# Recognition of 5-carboxymethyl-2-hydroxymuconate delta-isomerase by an antibody Fv

The target was 5-carboxymethyl-2-hydroxymuconate delta-isomerase, a bacterial enzyme from Pseudomonadota.

Target sequence: MPNVIIEVSHDHLISQPDNLLARVNDTLWQSGNFKLQSDIKSRIYYPNHALVGLTDSGDEAFVMAHFYLMPGRDDATIQSLAQRIADAIKAHLQQFESEVPVGSLQICVNSTTLSANYVKQYVEFK

Starting Fv: VH: QVQLQQSGPELVKPGVSVKISCKASGYNFTRFQMYWVKQRPGQGLEWIGWINPKNGETKYNEKFKGKATLTADTSSSTASMQLSSLTSEDSAVYFCARLRLLYRLYWGQGTSVTVSS VL: DIVLTQSPASLAVSLGQRATISCRASESLQKGRYTVLNWYQQKPGQPPKLLIYRASNLESGIPARFSGSGSRTDFTLTINPVEADDVATYYCQQLDLKSSTFGSGTKLEIK

The site consisted mostly of loops, around H10–S15, Y46, G58–D59 and V100–G103, together with the strand residue E60 and the helical E97–E99. Numbering is sequential along each chain, and antibody residues are marked VH or VL. All structures and effects described here are model predictions, untested by experiment. Each trial was compared with the template, the best design up to that point.

## The V100–G103 and H10–H12 loops

The first trial, VH R31->M in CDR-H1, was predicted to be severely damaging. The arginine had hydrogen-bonded to the backbone of target V100 and V102 and rested against G103. With methionine, no reliable binding arrangement emerged, plausibly because its side chain cannot donate hydrogen bonds.

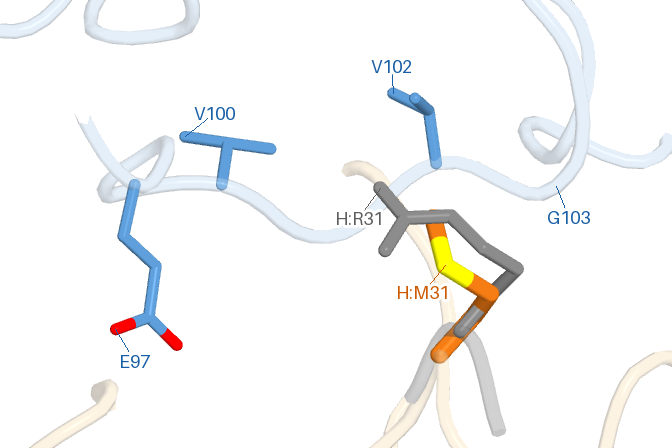
VH R31->M near target E97, V100, V102 and G103, with the old side chain gray, the new one orange and the target blue. These views use one predicted model apiece and draw its polar contacts as dashes; the description keeps to bonds found in a majority of the models.

In CDR-H3, VH L102->H was computed to be favorable and entered the template. Like leucine, histidine lay against target H10 and H12, its backbone hydrogen-bonded to H12. Elsewhere, VH Q33 gained a hydrogen bond to the S98 backbone, while VH L101 lost its backbone bond to G58 and its contact with E60, and VH R104 lost its salt bridge to D56. A polar ring may suit these histidine neighbors, but the contacts did not clearly explain the gain.

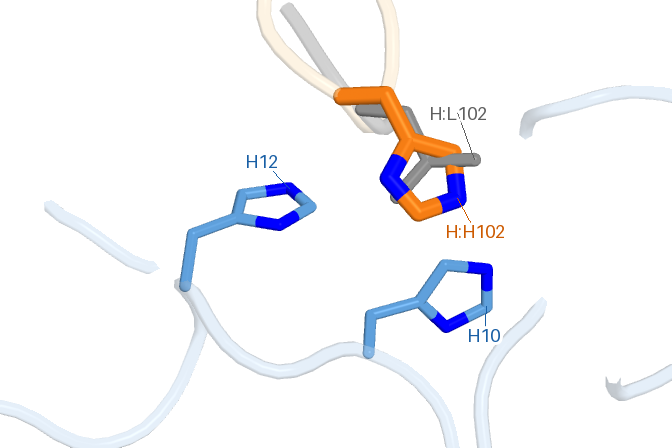
VH L102->H beside target H10 and H12.

## The helical edge at E97–E99

The CDR-H2 replacement VH K54->R was computed to be unfavorable. Arginine preserved the lysine's packing and salt bridge with target E97, so it added no new interaction. The only loss was a hydrogen bond from VH Y106 to the target S57 backbone, which left the cause uncertain.

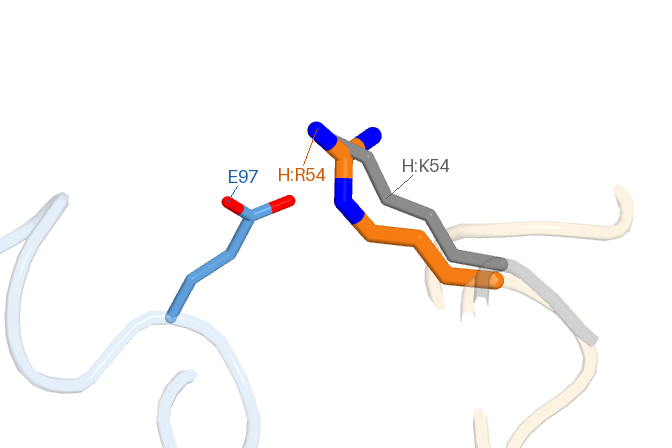
VH K54->R beside target E97.

Made together, VH Q33->R in CDR-H1 and VH N52->F in CDR-H2 were predicted to be advantageous, and both were carried forward. Arginine kept the glutamine's bond to the target S98 backbone and also bonded to the serine side chain. Phenylalanine laid its broad ring against E97 and S98, where asparagine had only grazed S98. Fuller coverage of the helix probably helped, although neither replacement could be credited alone. The VH Y106 bond to S57 disappeared here too, so that loss was compatible with improvement.

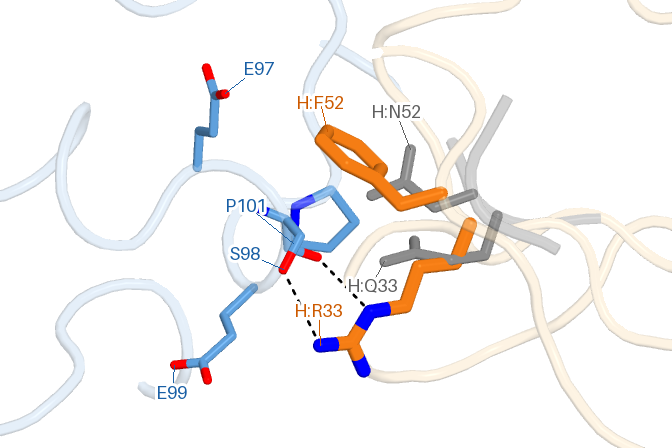
VH Q33->R and VH N52->F near target E97, S98, E99 and P101.

## CDR-H1 and the surface from D59 to G103

The next trial, VH F32->S, was computed to be strongly unfavorable. The phenylalanine ring had packed against target D59, P101, V102 and G103, a surface the small serine scarcely reached. VH R31 lost its bonds to the V100 and V102 backbone, and VH R33 its bond to the S98 side chain. New hydrogen bonds from VH N28 to D59 and G103, and a salt bridge from VH R31 to E97, did not compensate. The ring appeared to help position its neighbors.

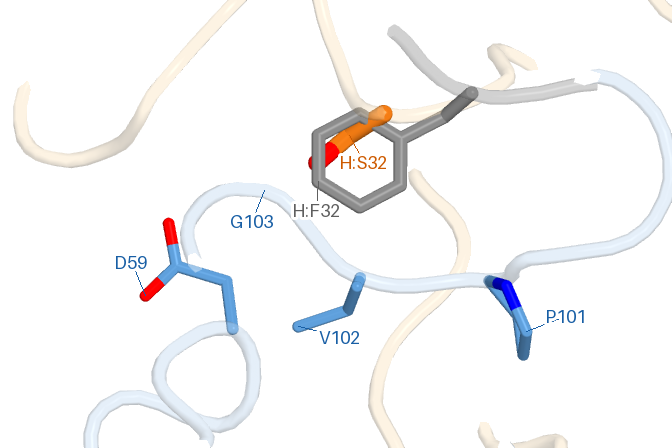
VH F32->S near target D59, P101, V102 and G103.

Combining VH R33->Y with VL R54->D in CDR-L2 was predicted to be highly damaging. The VH arginine had hydrogen-bonded to target S98, and the VL arginine had formed a salt bridge with D11. Afterward, the complex could not be modelled with confidence. Aspartate may have repelled D11, and tyrosine may have fitted the helix poorly, but the trial did not separate these effects.

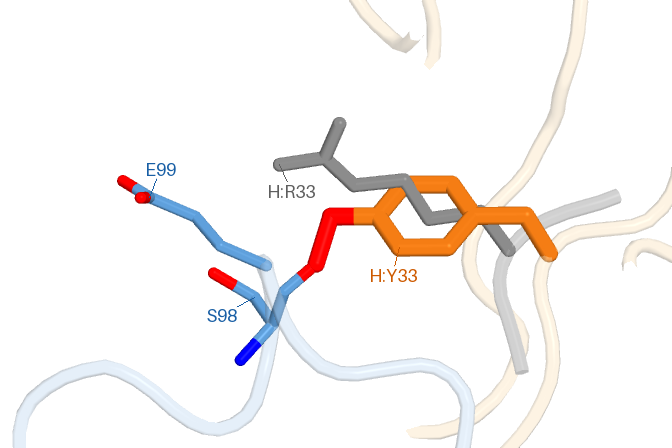
VH R33->Y near target S98 and E99.

For VH F32->W, the computed effect was strongly unfavorable. Tryptophan covered the same target residues as phenylalanine, and VH L101 regained its backbone bond to G58. Yet VH R31 again lost its hold on the V100 and V102 backbone, and VH R33 on the S98 side chain. A larger ring thus cost the same bonds as a small side chain, suggesting a need for close steric fit.

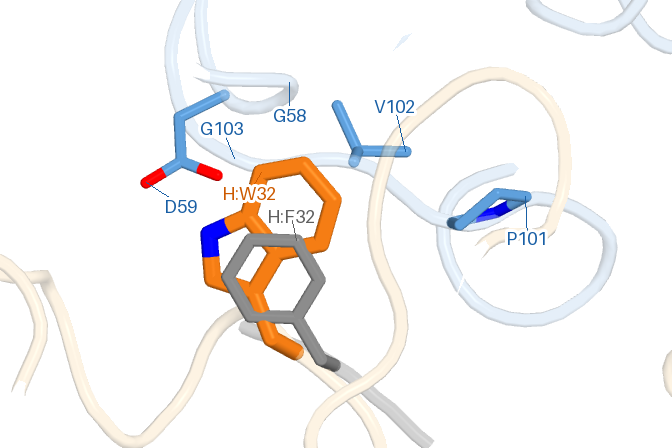
VH F32->W near target G58, D59, P101, V102 and G103.

## Packing at H12 and D59

VH Y103->L in CDR-H3 was predicted to be advantageous and joined the template. Leucine took over the tyrosine's packing against target H12, while VH H102 ceased to pack on that residue. VH R33 also gained a salt bridge with E99. The smaller side chain may have let the Fv settle into a position that allowed this charge pairing.

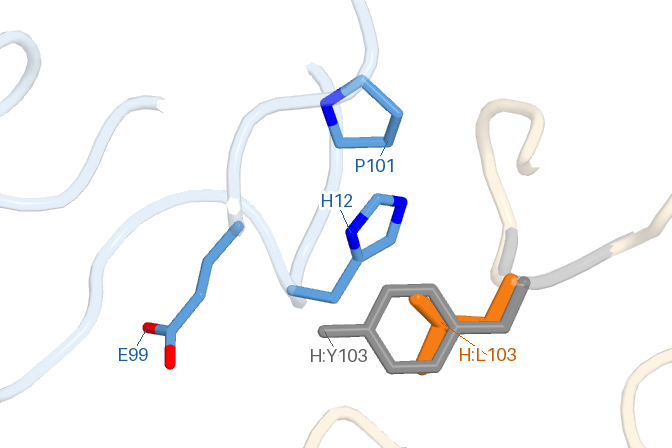
VH Y103->L with target H12, E99 and P101.

Back in CDR-H1, VH F32->H was computed to be unfavorable. Histidine stayed against target P101 and V102 and hydrogen-bonded to D59, but lacked the phenylalanine's packing on D59 and G103. D59 also lost its salt bridge with VH R98 and its contact with VH L101. Together with serine and tryptophan, this result suggested that the position needed a nonpolar ring of phenylalanine's size.

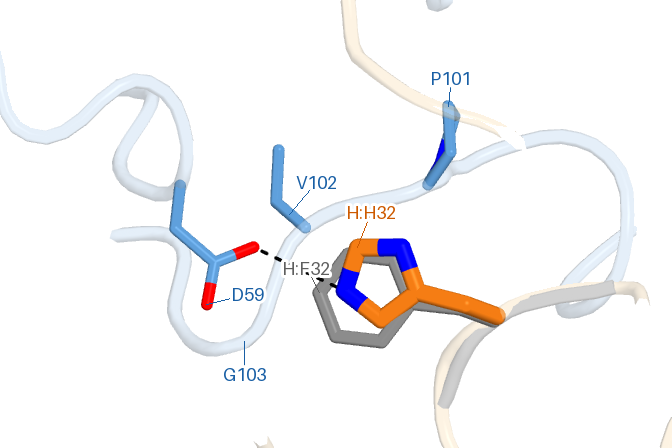
VH F32->H near target D59, P101, V102 and G103.

## CDR-H2 and CDR-L2

When VH K54->R was paired with VL E59->Q, the combination was predicted to be tolerated, with no clear gain, and was not retained. Arginine again reproduced the lysine's contacts with target E97, while neither side chain at VL position 59 touched the target consistently. Because the template had changed since the earlier arginine trial, the milder result could not be assigned to the glutamine.

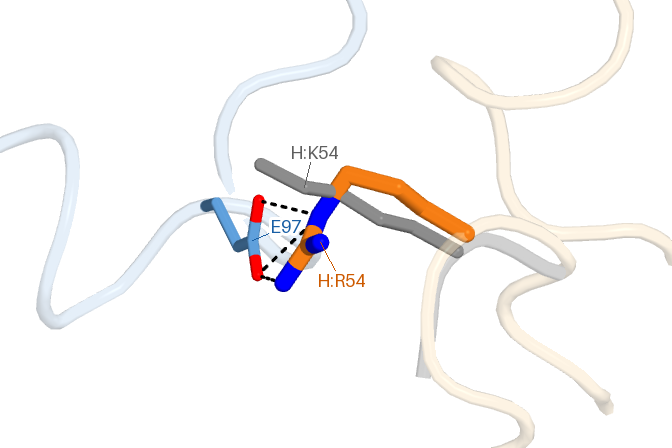
VH K54->R shown with target E97.

Also in CDR-L2, VL A55->G was computed to be neutral, and alanine stayed. Neither residue made lasting contact with the target, so removing the methyl group presumably cost little.

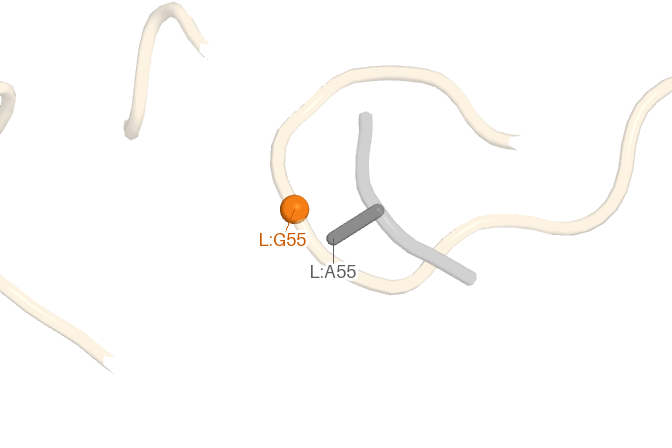
VL A55->G, with no target residue near enough to be drawn.

## Around S98 and P101

Replacement VH R33->T was predicted to be damaging. Threonine kept the bond to the target S98 backbone but gave up the side-chain bond, the packing on S98 and the salt bridge with E99. VL Y34 gained a hydrogen bond to D11, while VL R33 lost contact with Y46. Arginine's reach and charge, which both threonine and tyrosine lack, therefore seemed important at VH position 33.

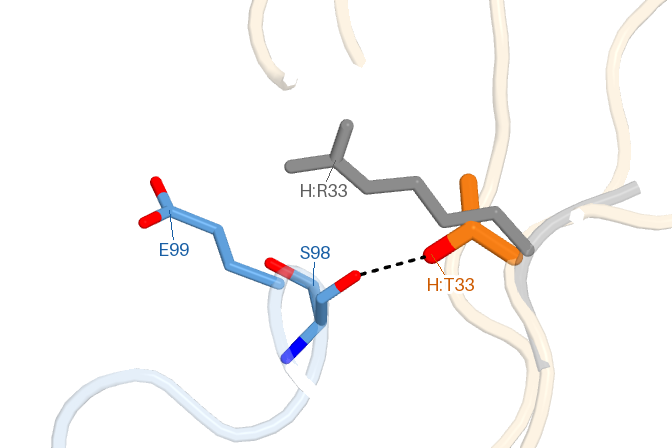
VH R33->T near target S98 and E99.

In CDR-H3, the isomeric replacement VH L99->I was predicted to be tolerated but brought no advantage, so leucine remained. Either side chain packed against target P101, whose nonpolar ring apparently accepted both branching patterns.

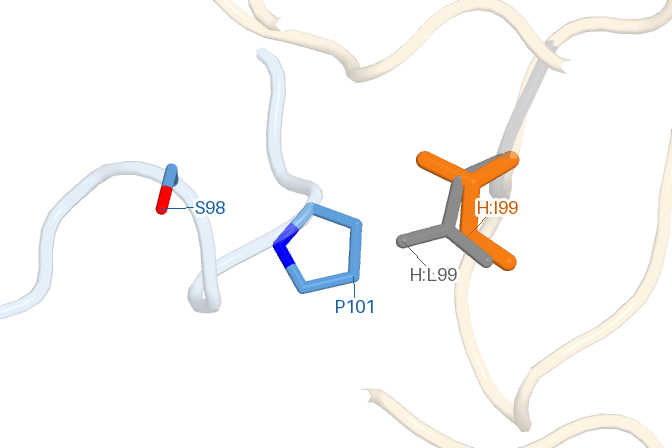
VH L99->I near target S98 and P101.

The computed effect of VH F52->Y was neutral, and the template kept phenylalanine. Tyrosine preserved the packing on target E97 and S98 and added a hydrogen bond to E97, while VH R31 gained one to the E97 backbone. These bonds may merely have replaced interactions with water.

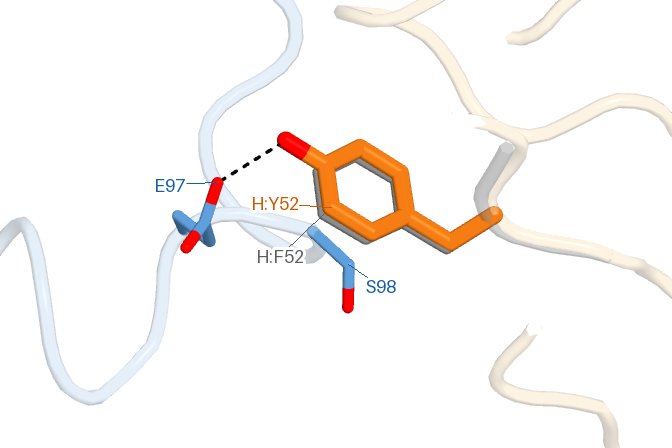
VH F52->Y beside target E97 and S98.

VH R100->F in CDR-H3 was computed to be strongly unfavorable. Arginine had only brushed target P101, whereas phenylalanine packed against G58, as VH L101 now did too. These contacts did not explain the penalty. The arginine may have supported the loop's shape or supplied positive charge near an acidic surface.

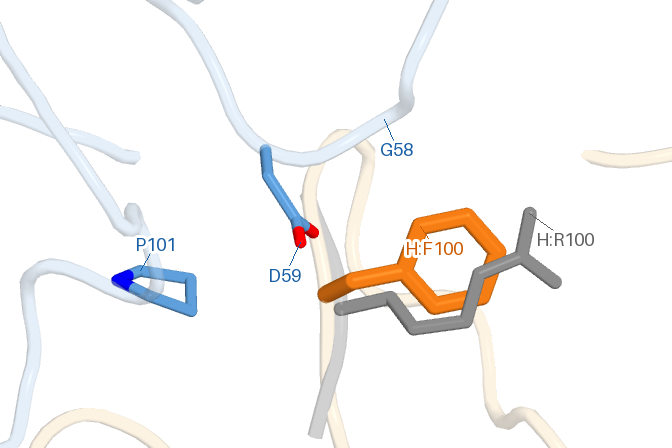
VH R100->F near target G58, D59 and P101.

## The assembled interface

The best design carried VH Q33->R, N52->F, L102->H and Y103->L, with VL unchanged. It was computed to be far more favorable than the starting Fv, and its interface was predicted with confidence.

Final Fv: VH: QVQLQQSGPELVKPGVSVKISCKASGYNFTRFRMYWVKQRPGQGLEWIGWIFPKNGETKYNEKFKGKATLTADTSSSTASMQLSSLTSEDSAVYFCARLRLHLRLYWGQGTSVTVSS VL: DIVLTQSPASLAVSLGQRATISCRASESLQKGRYTVLNWYQQKPGQPPKLLIYRASNLESGIPARFSGSGSRTDFTLTINPVEADDVATYYCQQLDLKSSTFGSGTKLEIK

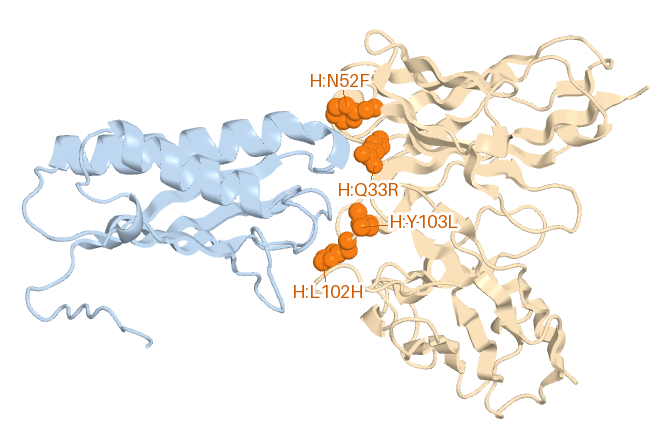
The final complex, with the target pale blue, the Fv pale orange and side chains that differ from the start as orange spheres.

The predictions favored a CDR-H1 with arginine at VH 31 to bond to the target V100 and V102 backbone, phenylalanine at VH 32 to cover D59 and P101–G103, and arginine at VH 33 to reach S98 and E99. Either phenylalanine or tyrosine at VH 52 suited E97 and S98, and either leucine or isoleucine at VH 99 suited P101. At the H10–H12 loop, histidine was preferred at VH 102 and leucine at VH 103, next to the packing of VH L101.

The target's acidic residues were met by positive partners, with VH K54 at E97, VH R98 at D59 and VL R54 at D11. The predictions argued against changing the ring at VH 32, removing the CDR-H1 arginines, or putting phenylalanine in place of VH R100. Extra contacts alone were a poor guide, particularly when they came at the expense of the CDR-H1 hydrogen bonds.